# Side-chain substitutions in a minibinder against CopZ

The target is CopZ from Clostridia, a copper chaperone that carries copper ions inside the cell.

Target sequence: MEKKLLIEGMSCNHCVNHVRTALTEDIKGVEVREVSLDGKYAIVNMDDSVKEEELKALIEDLGFQLIAIQ

The binder is a helical miniprotein of 93 residues.

Starting design: SRREALRIAKEILEFLEKAYEFLKKNPGKYEVVAEGVARRIDVLREIAREYMDDAALRHLERIYSYEAETPEERLVQLRRYIHAARFVIQVLD

Folding the sequences together gives this model.
């Protein structure tokens, strides 16, 4: 299922790459389609088994804030 | 050298992962790993300052700036440190 993650705090391409890598490697069942610096979002495909709580924890562990999942 | 820095960053990551697993099993015993963690984060910061640009350093400072007091908070702090080490490795590699 495709979801749009609204992320506050990404300020550079290093941040974008870090988010992409972390979402891909640290949460089973998540595939990253796009991370946009200017748009302040990531677009992912997630299995039904993925908990939104895990996404929030991961994004916050990177020093950002997960504002919404759309 | 950059190659030596990368090797050291990978060794730091391994230590932090083991410290995290230890603390998960022993939540009241942060003092056992505290000095080792602090030393390795100091070294990781030195590597980052030598090889990374200002934007990357600002991102790392965001990750590092998490104050921990409770056992649960120290686990979060260690996860942040692990992500910081992975980020340094990613940029150096």
């Amino acid at each position: 299922m495709e979801k749009k993650l609204l992320i506050e705090g990404m300020s550079c391409n290093h941040c974008v790459n870090h988010v992409r890598t972390a979402l891909t490697e640290d949460i089973k069942g998540v595939e990253v389609r796009e991370v946009s610096l200017d748009g302040k979002y990531a677009i992912v495909n997630m299995d039904d088994s993925v908990k939104e709580e895990e996404l929030k924890a991961l994004i916050e562990d990177l020093g950002f804030q997960l504002i919404a999942i759309q | 050298s950059r190659r030596e820095a990368l090797r050291i960053a990978k060794e730091i990551l391994e230590f932090l992962e083991k410290a995290y697993e230890f603390l998960k099993k022993n939540p009241g015993k942060y003092e056992v790993v505290a000095e080792g963690v602090a030393r390795r984060i100091d070294v990781l910061r030195e590597i980052a300052r030598e090889y990374m640009d200002d934007a990357a350093l600002r991102h790392l400072e965001r990750i590092y700036s998490y104050e921990a007091e409770t056992p649960e908070e120290r686990l979060v702090q260690l996860r942040r440190y692990i992500h910081a080490a992975r980020f340094v490795i990613q940029v150096l590699d």

The site on the target combines loop residues around C12 and F64 with helical stretches around H14 and H18 and around D61 and L62. The binder faces it mainly with its third and fourth helices.

All structures and binding outcomes here come from computation, not measurement. Each variant makes one substitution in the working design, the best so far, which is replaced only by a variant predicted to bind better.

## R79→I

Would R79→I make the binder better? Probably not; the prediction is far worse. R79, in the binder's fourth helix, rests against target D61 and forms a salt bridge with it. With isoleucine, no reliable binding pose emerges. A short hydrocarbon cannot pair with a carboxylate, which likely explains the loss.

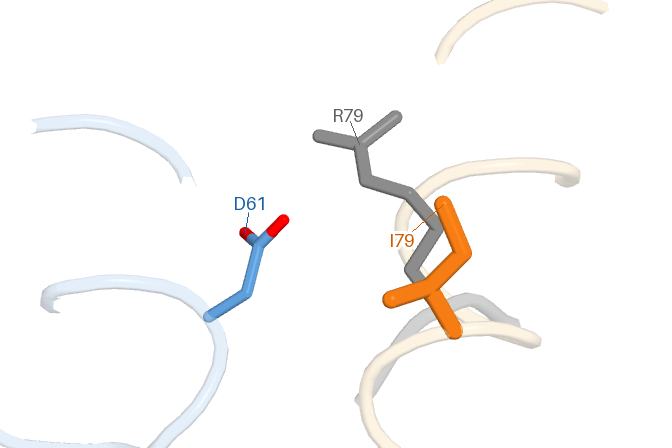
R79→I beside target D61, with the old side chain gray, the new one orange and target residues blue. The close-ups each come from a single predicted structure, whose polar contacts are dashed; some don't hold up in repeat predictions, and the text doesn't count them.

## D53→N

Is the D53→N version a better binder than the working design? No, it is predicted to be poorer. From the loop before the third helix, binder D53 hydrogen-bonds to target H14, whereas asparagine keeps no consistent contact. The two are similar in size, suggesting that this histidine prefers a charged partner.

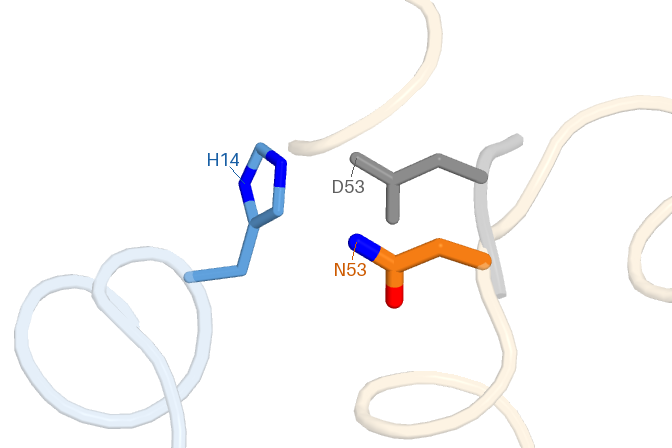
D53→N near target H14.

## F87→Q

Is the F87→Q variant a poorer binder than the working design? Yes, far poorer in the prediction. F87, in the binder's fourth helix, lies against target H14 and H18. Glutamine leaves the complex without a dependable pose, probably because a flexible polar chain cannot replace a broad ring between the histidines.

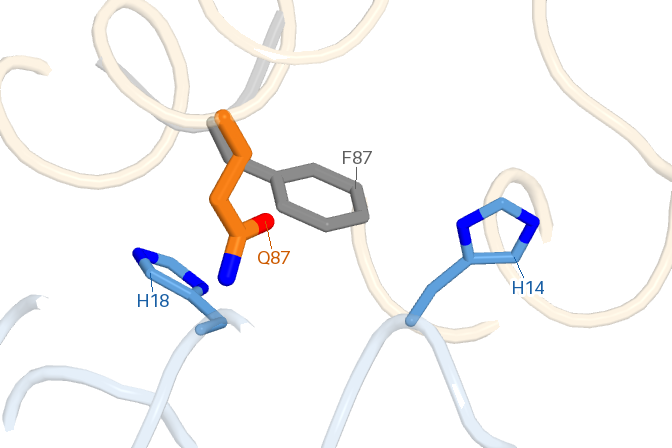
F87→Q near target H14 and H18, with the variant overlaid on the earlier design's pose.

## F87→M

Would F87→M improve the binder? Probably not; it too is predicted to be far worse, with no trustworthy pose. Methionine is hydrophobic but lacks a flat, rigid face. Greasiness alone seems insufficient against target H14 and H18.

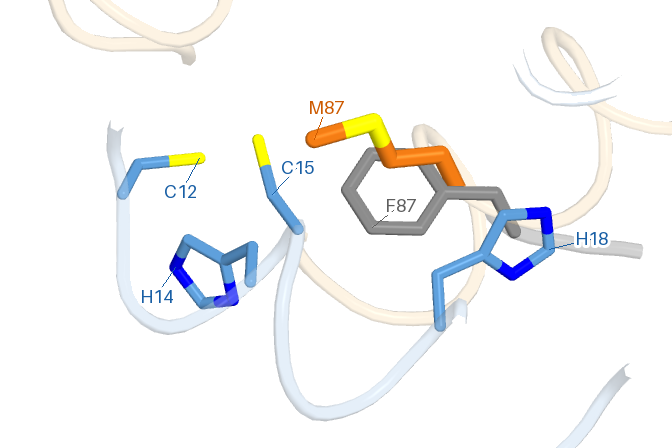
F87→M among target C12, H14, C15 and H18.

## R80→Y

Does the R80→Y version bind better than the working design? No, the predicted binding is far poorer. Binder R80, in the fourth helix, hydrogen-bonds to the backbone of target E60 and leans on D61. Tyrosine yields no convincing pose. Its stiff ring presumably cannot reproduce arginine's reach to the backbone.

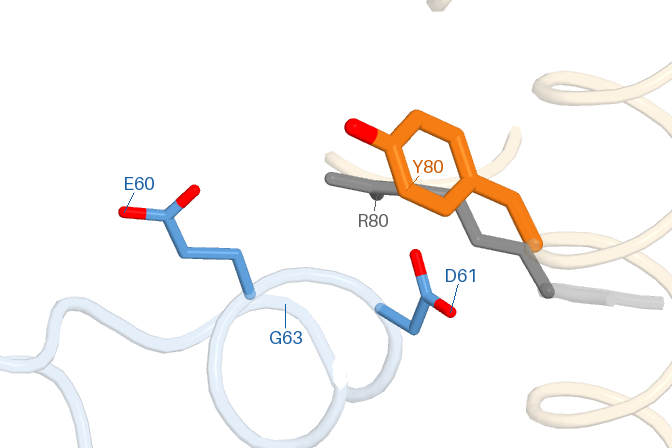
R80→Y near target E60, D61 and G63.

## R80→A

Is the R80→A variant a poorer binder? Yes, it is predicted to be much poorer, again with no settled pose. Alanine is too short to replace arginine's contacts with target E60 and D61. Since small and bulky replacements both fare badly, crowding alone is an unlikely explanation.

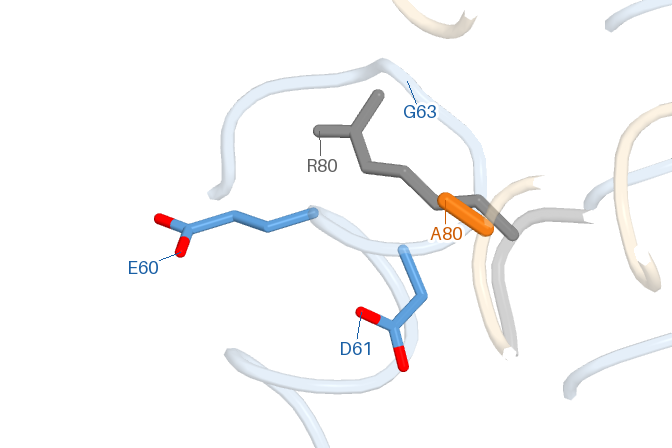
R80→A near target E60, D61 and G63.

## V91→S

Would V91→S make the binder better? Probably not; the prediction is worse. Binder V91, near the end of the fourth helix, only grazes target H14, yet serine leaves the pose uncertain. So light a contact hardly explains this, though valine's nonpolar bulk may also support the binder's own packing.

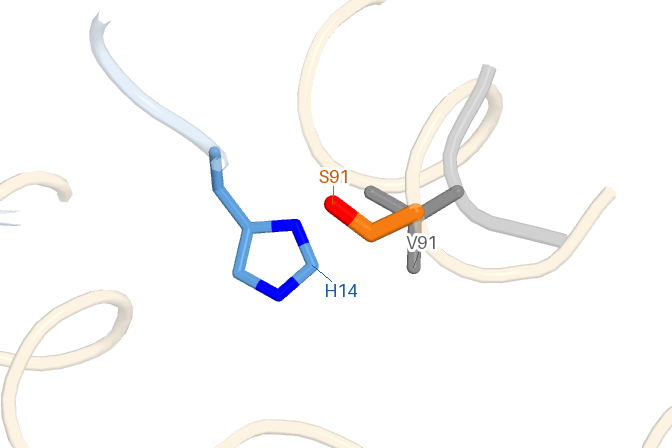
V91→S near target H14.

## Q90→L

Is the Q90→L version a better binder than the working design? Yes, it is predicted to be better. Binder Q90, in the fourth helix, brushes target N17, H18 and T21, and leucine brushes only N17 and T21. No added contact explains the gain. Leucine favors helices and is easier to shield from water, and either property may help. L90 joins the working design.

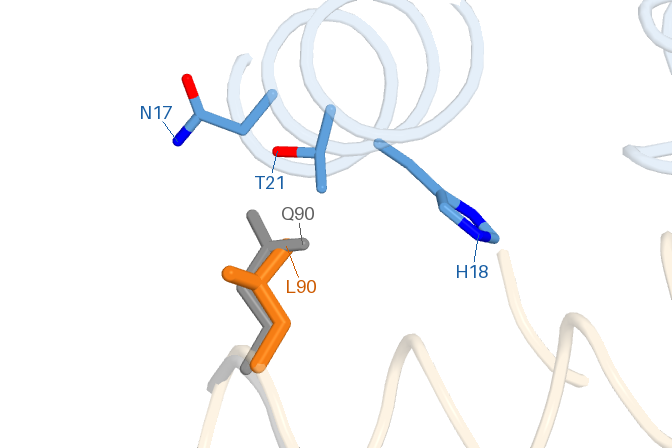
Q90→L beside target N17, H18 and T21.

## F87→K

Is the F87→K variant a poorer binder than the working design, which now carries L90? Yes, far poorer by prediction. The binder adopts a different pose, in which K87 forms a salt bridge with target D61. That ion pair apparently cannot repay the loss of phenylalanine's packing against target H14 and H18.

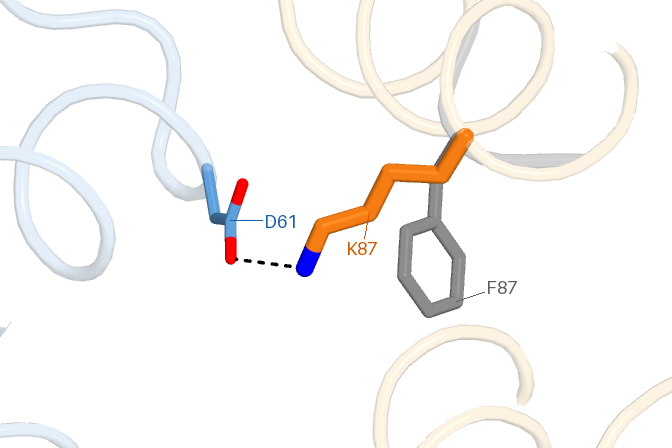
F87→K with target D61, showing the old binder overlaid on the new pose.

## F87→L

Would F87→L improve the binder? Probably not; it is modelled as far worse, and no reliable pose is found. Leucine is nonpolar, but shorter than phenylalanine and not flat. Together with glutamine, methionine and lysine, it suggests that target H14 and H18 need an aromatic face here.

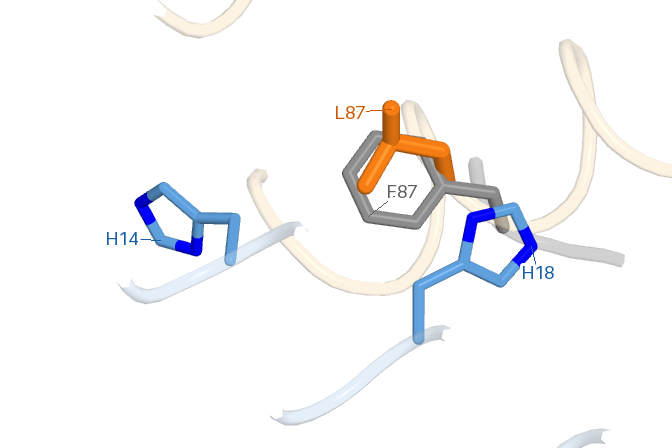
F87→L near target H14 and H18.

## D53→G

Does the D53→G version bind better than the working design? No, it is expected to bind far more poorly, and its pose is uncertain. Like asparagine, glycine removes the carboxylate that bonds to target H14. It may also loosen the binder's loop, which could account for the larger penalty.

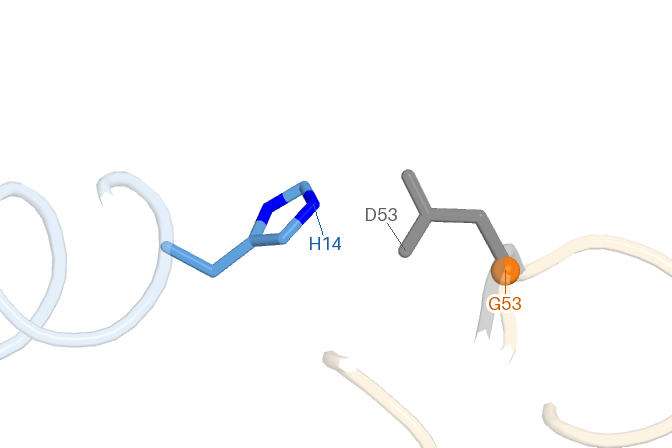
D53→G near target H14, with the variant overlaid on the earlier design's pose.

## R86→D

Is the R86→D variant a poorer binder? Yes, the prediction is far poorer, with no dependable pose. R86, in the binder's fourth helix, forms a salt bridge with target D26. Aspartate shortens the side chain and reverses its charge, probably turning attraction into repulsion.

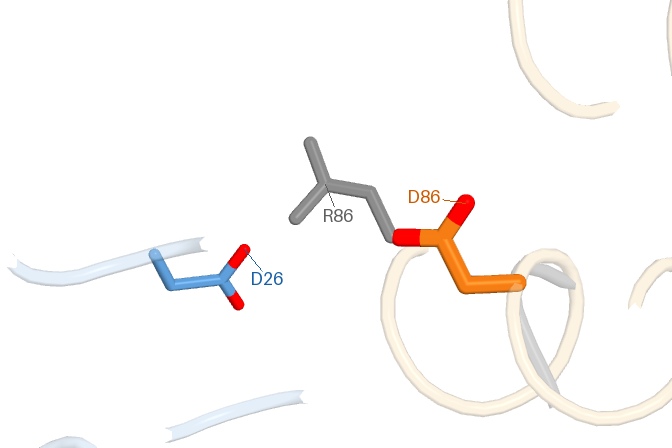
R86→D near target D26, with the variant overlaid on the earlier design's pose.

## A55→R

Would A55→R make the binder better? Probably not; predicted binding is far worse. A55, early in the binder's third helix, sits against target C12, while arginine only skims S11 and C12. Binder D53 and A56 both lose hold of target H14. Binder H59 gains a hydrogen bond to the backbone of target L62, and binder R62 trades packing on target G63 for a bond to its backbone. Arginine seems too large here, shifting the helix at a cost the new bonds do not cover.

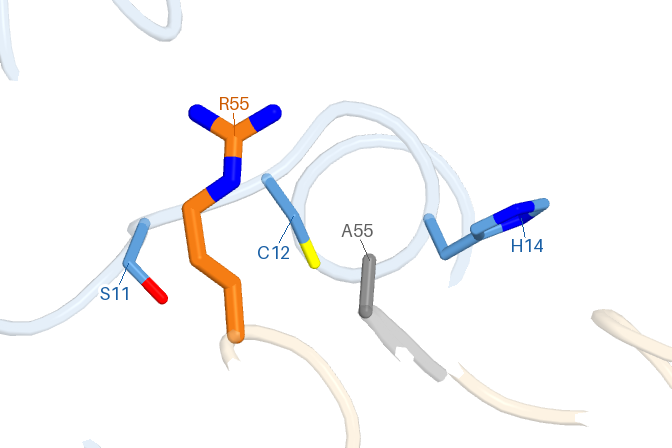
A55→R near target S11, C12 and H14.

## R62→M

Is the R62→M version a better binder than the working design? No, they are predicted to be on par. In the binder's third helix, R62 lies against target G63, whereas methionine lies against target F64. Binder H83 also loses its packing on target D61. The changes may roughly cancel, and the working design keeps R62.

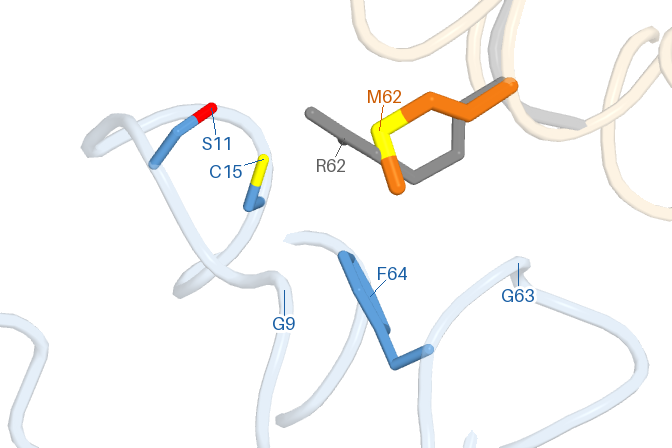
R62→M near target G63 and F64, with G9, S11 and C15 also shown.

## A56→D

Is the A56→D variant a poorer binder? No, it is predicted to be a better one. Binder A56, in the third helix, rests on target H14. Aspartate keeps that contact and adds a hydrogen bond, while binder D53 gives up its own bond to H14. Binder L90 now also packs against H14. A carboxylate held on a helix may serve this histidine better than one on a loop. D56 is carried forward.

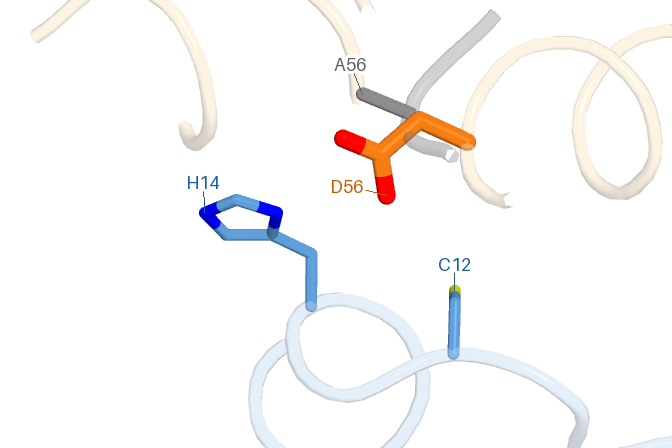
A56→D beside target C12 and H14.

## E50→R

Would E50→R improve the binder? Probably not; predicted binding is about unchanged. Position 50 lies in the binder's second helix, and neither side chain makes lasting contact with the target. That probably explains why a charge reversal is tolerated. The working design keeps E50.

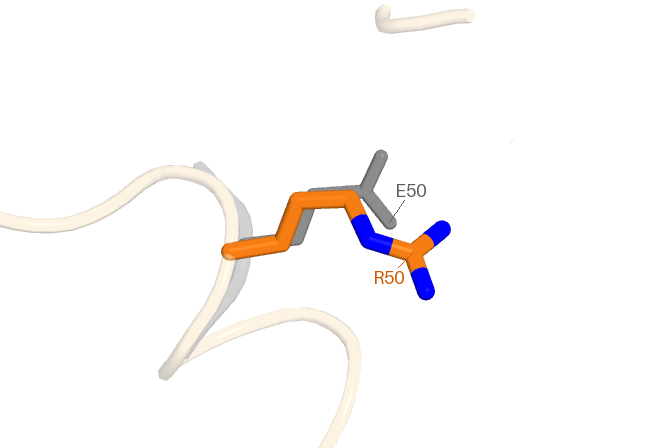
E50→R, with no target residue close enough to be drawn.

## A85→P

Does the A85→P version bind better than the working design? Yes, it is predicted to bind far better. Neither residue at this position in the binder's fourth helix has a stable target contact. Elsewhere, binder L90 gains packing on target H18, binder R79 stops packing on target D61 but keeps its salt bridge, and binder H83 loses its backbone hydrogen bond to target H18.

Proline often bends a helix, so it may reposition the neighboring side chains, but these contacts do not explain so large a gain. P85 enters the working design.

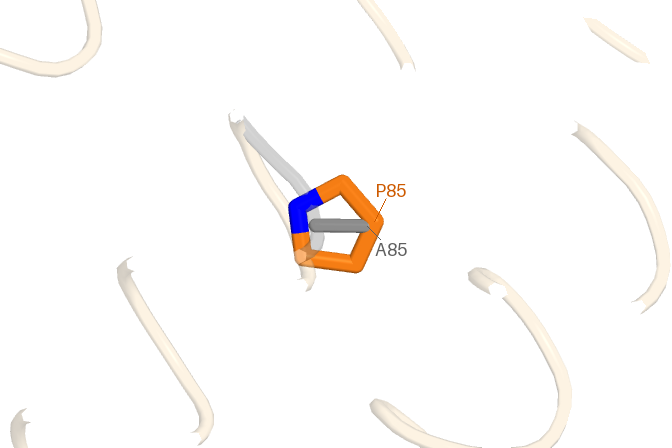
A85→P, with no target residue near enough to appear.

## R80→L

Is the R80→L variant a poorer binder than the working design? Yes, it is computed to be far poorer. Leucine still lies against target D61 but cannot hydrogen-bond to the backbone of E60, and binder I63 loses contact with target L62. As with tyrosine and alanine, the likely deficit is arginine's long, positively charged hydrogen-bond donor.

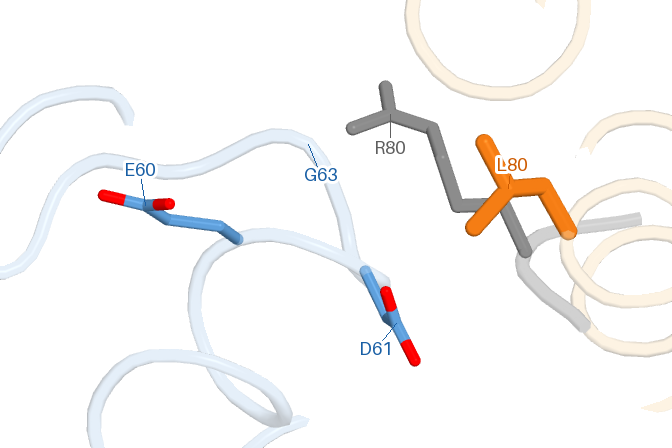
R80→L near target E60, D61 and G63.

## V91→A

Would V91→A make the binder better? Probably not; the prediction is worse. Binder V91 by now packs against target H14, and alanine does too. Binder H59 and F87 gain contact with target C12, and binder H83 regains its backbone bond to target H18, but binder L90 loses its packing on H18. Considering serine as well, valine's bulk may help keep this end of the helix in place.

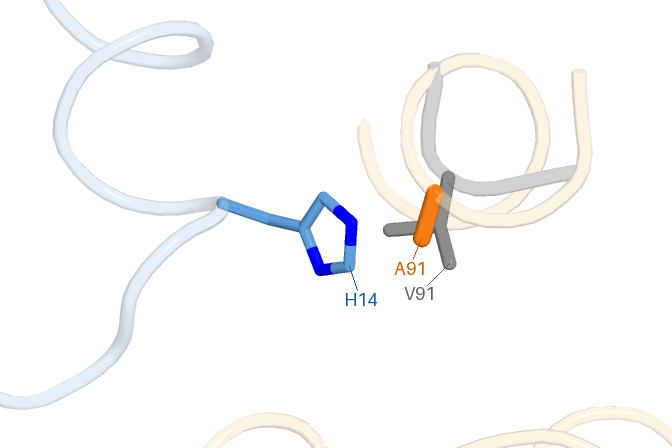
V91→A beside target H14.

## What CopZ wants from a binder

The best design carries Q90→L, A56→D and A85→P. It is predicted to bind far better than the starting design, and its interface is modelled with confidence.

Final design: SRREALRIAKEILEFLEKAYEFLKKNPGKYEVVAEGVARRIDVLREIAREYMDDADLRHLERIYSYEAETPEERLVQLRRYIHAPRFVILVLD

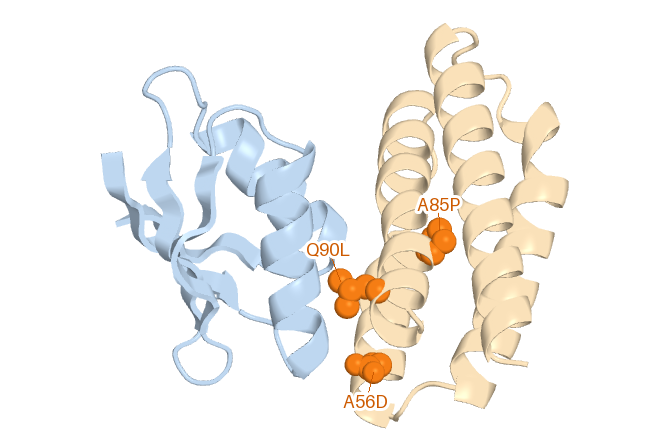
The whole final complex, with the target pale blue, the binder pale orange and the side chains that differ from the start as orange spheres.

Around target H14 and H18, the predictions favor phenylalanine at binder position 87, supported by the nonpolar L90 and V91. They also favor a carboxylate for H14, supplied by binder D56 in the best design. Binder D53 matters before that substitution and is not retested afterward.

For the target's acidic residues, the predictions favor keeping the binder's arginines: R79 for D61, R80 for the E60 backbone and D61, and R86 for D26. Binder H59, I63 and H83 cover the patch around target L62, with H59 also bonding to target H18, but none of the three is varied. Binder position 55 appears to need a small side chain against target C12, while positions 50 and 62 tolerate the substitutions tried. Proline at 85 is favored, apparently indirectly, and is no general rule for helices.

The predictions argue against replacing the ring at 87 with an aliphatic or polar chain, removing the positive charge at 79, 80 or 86, crowding 55 or shrinking 91.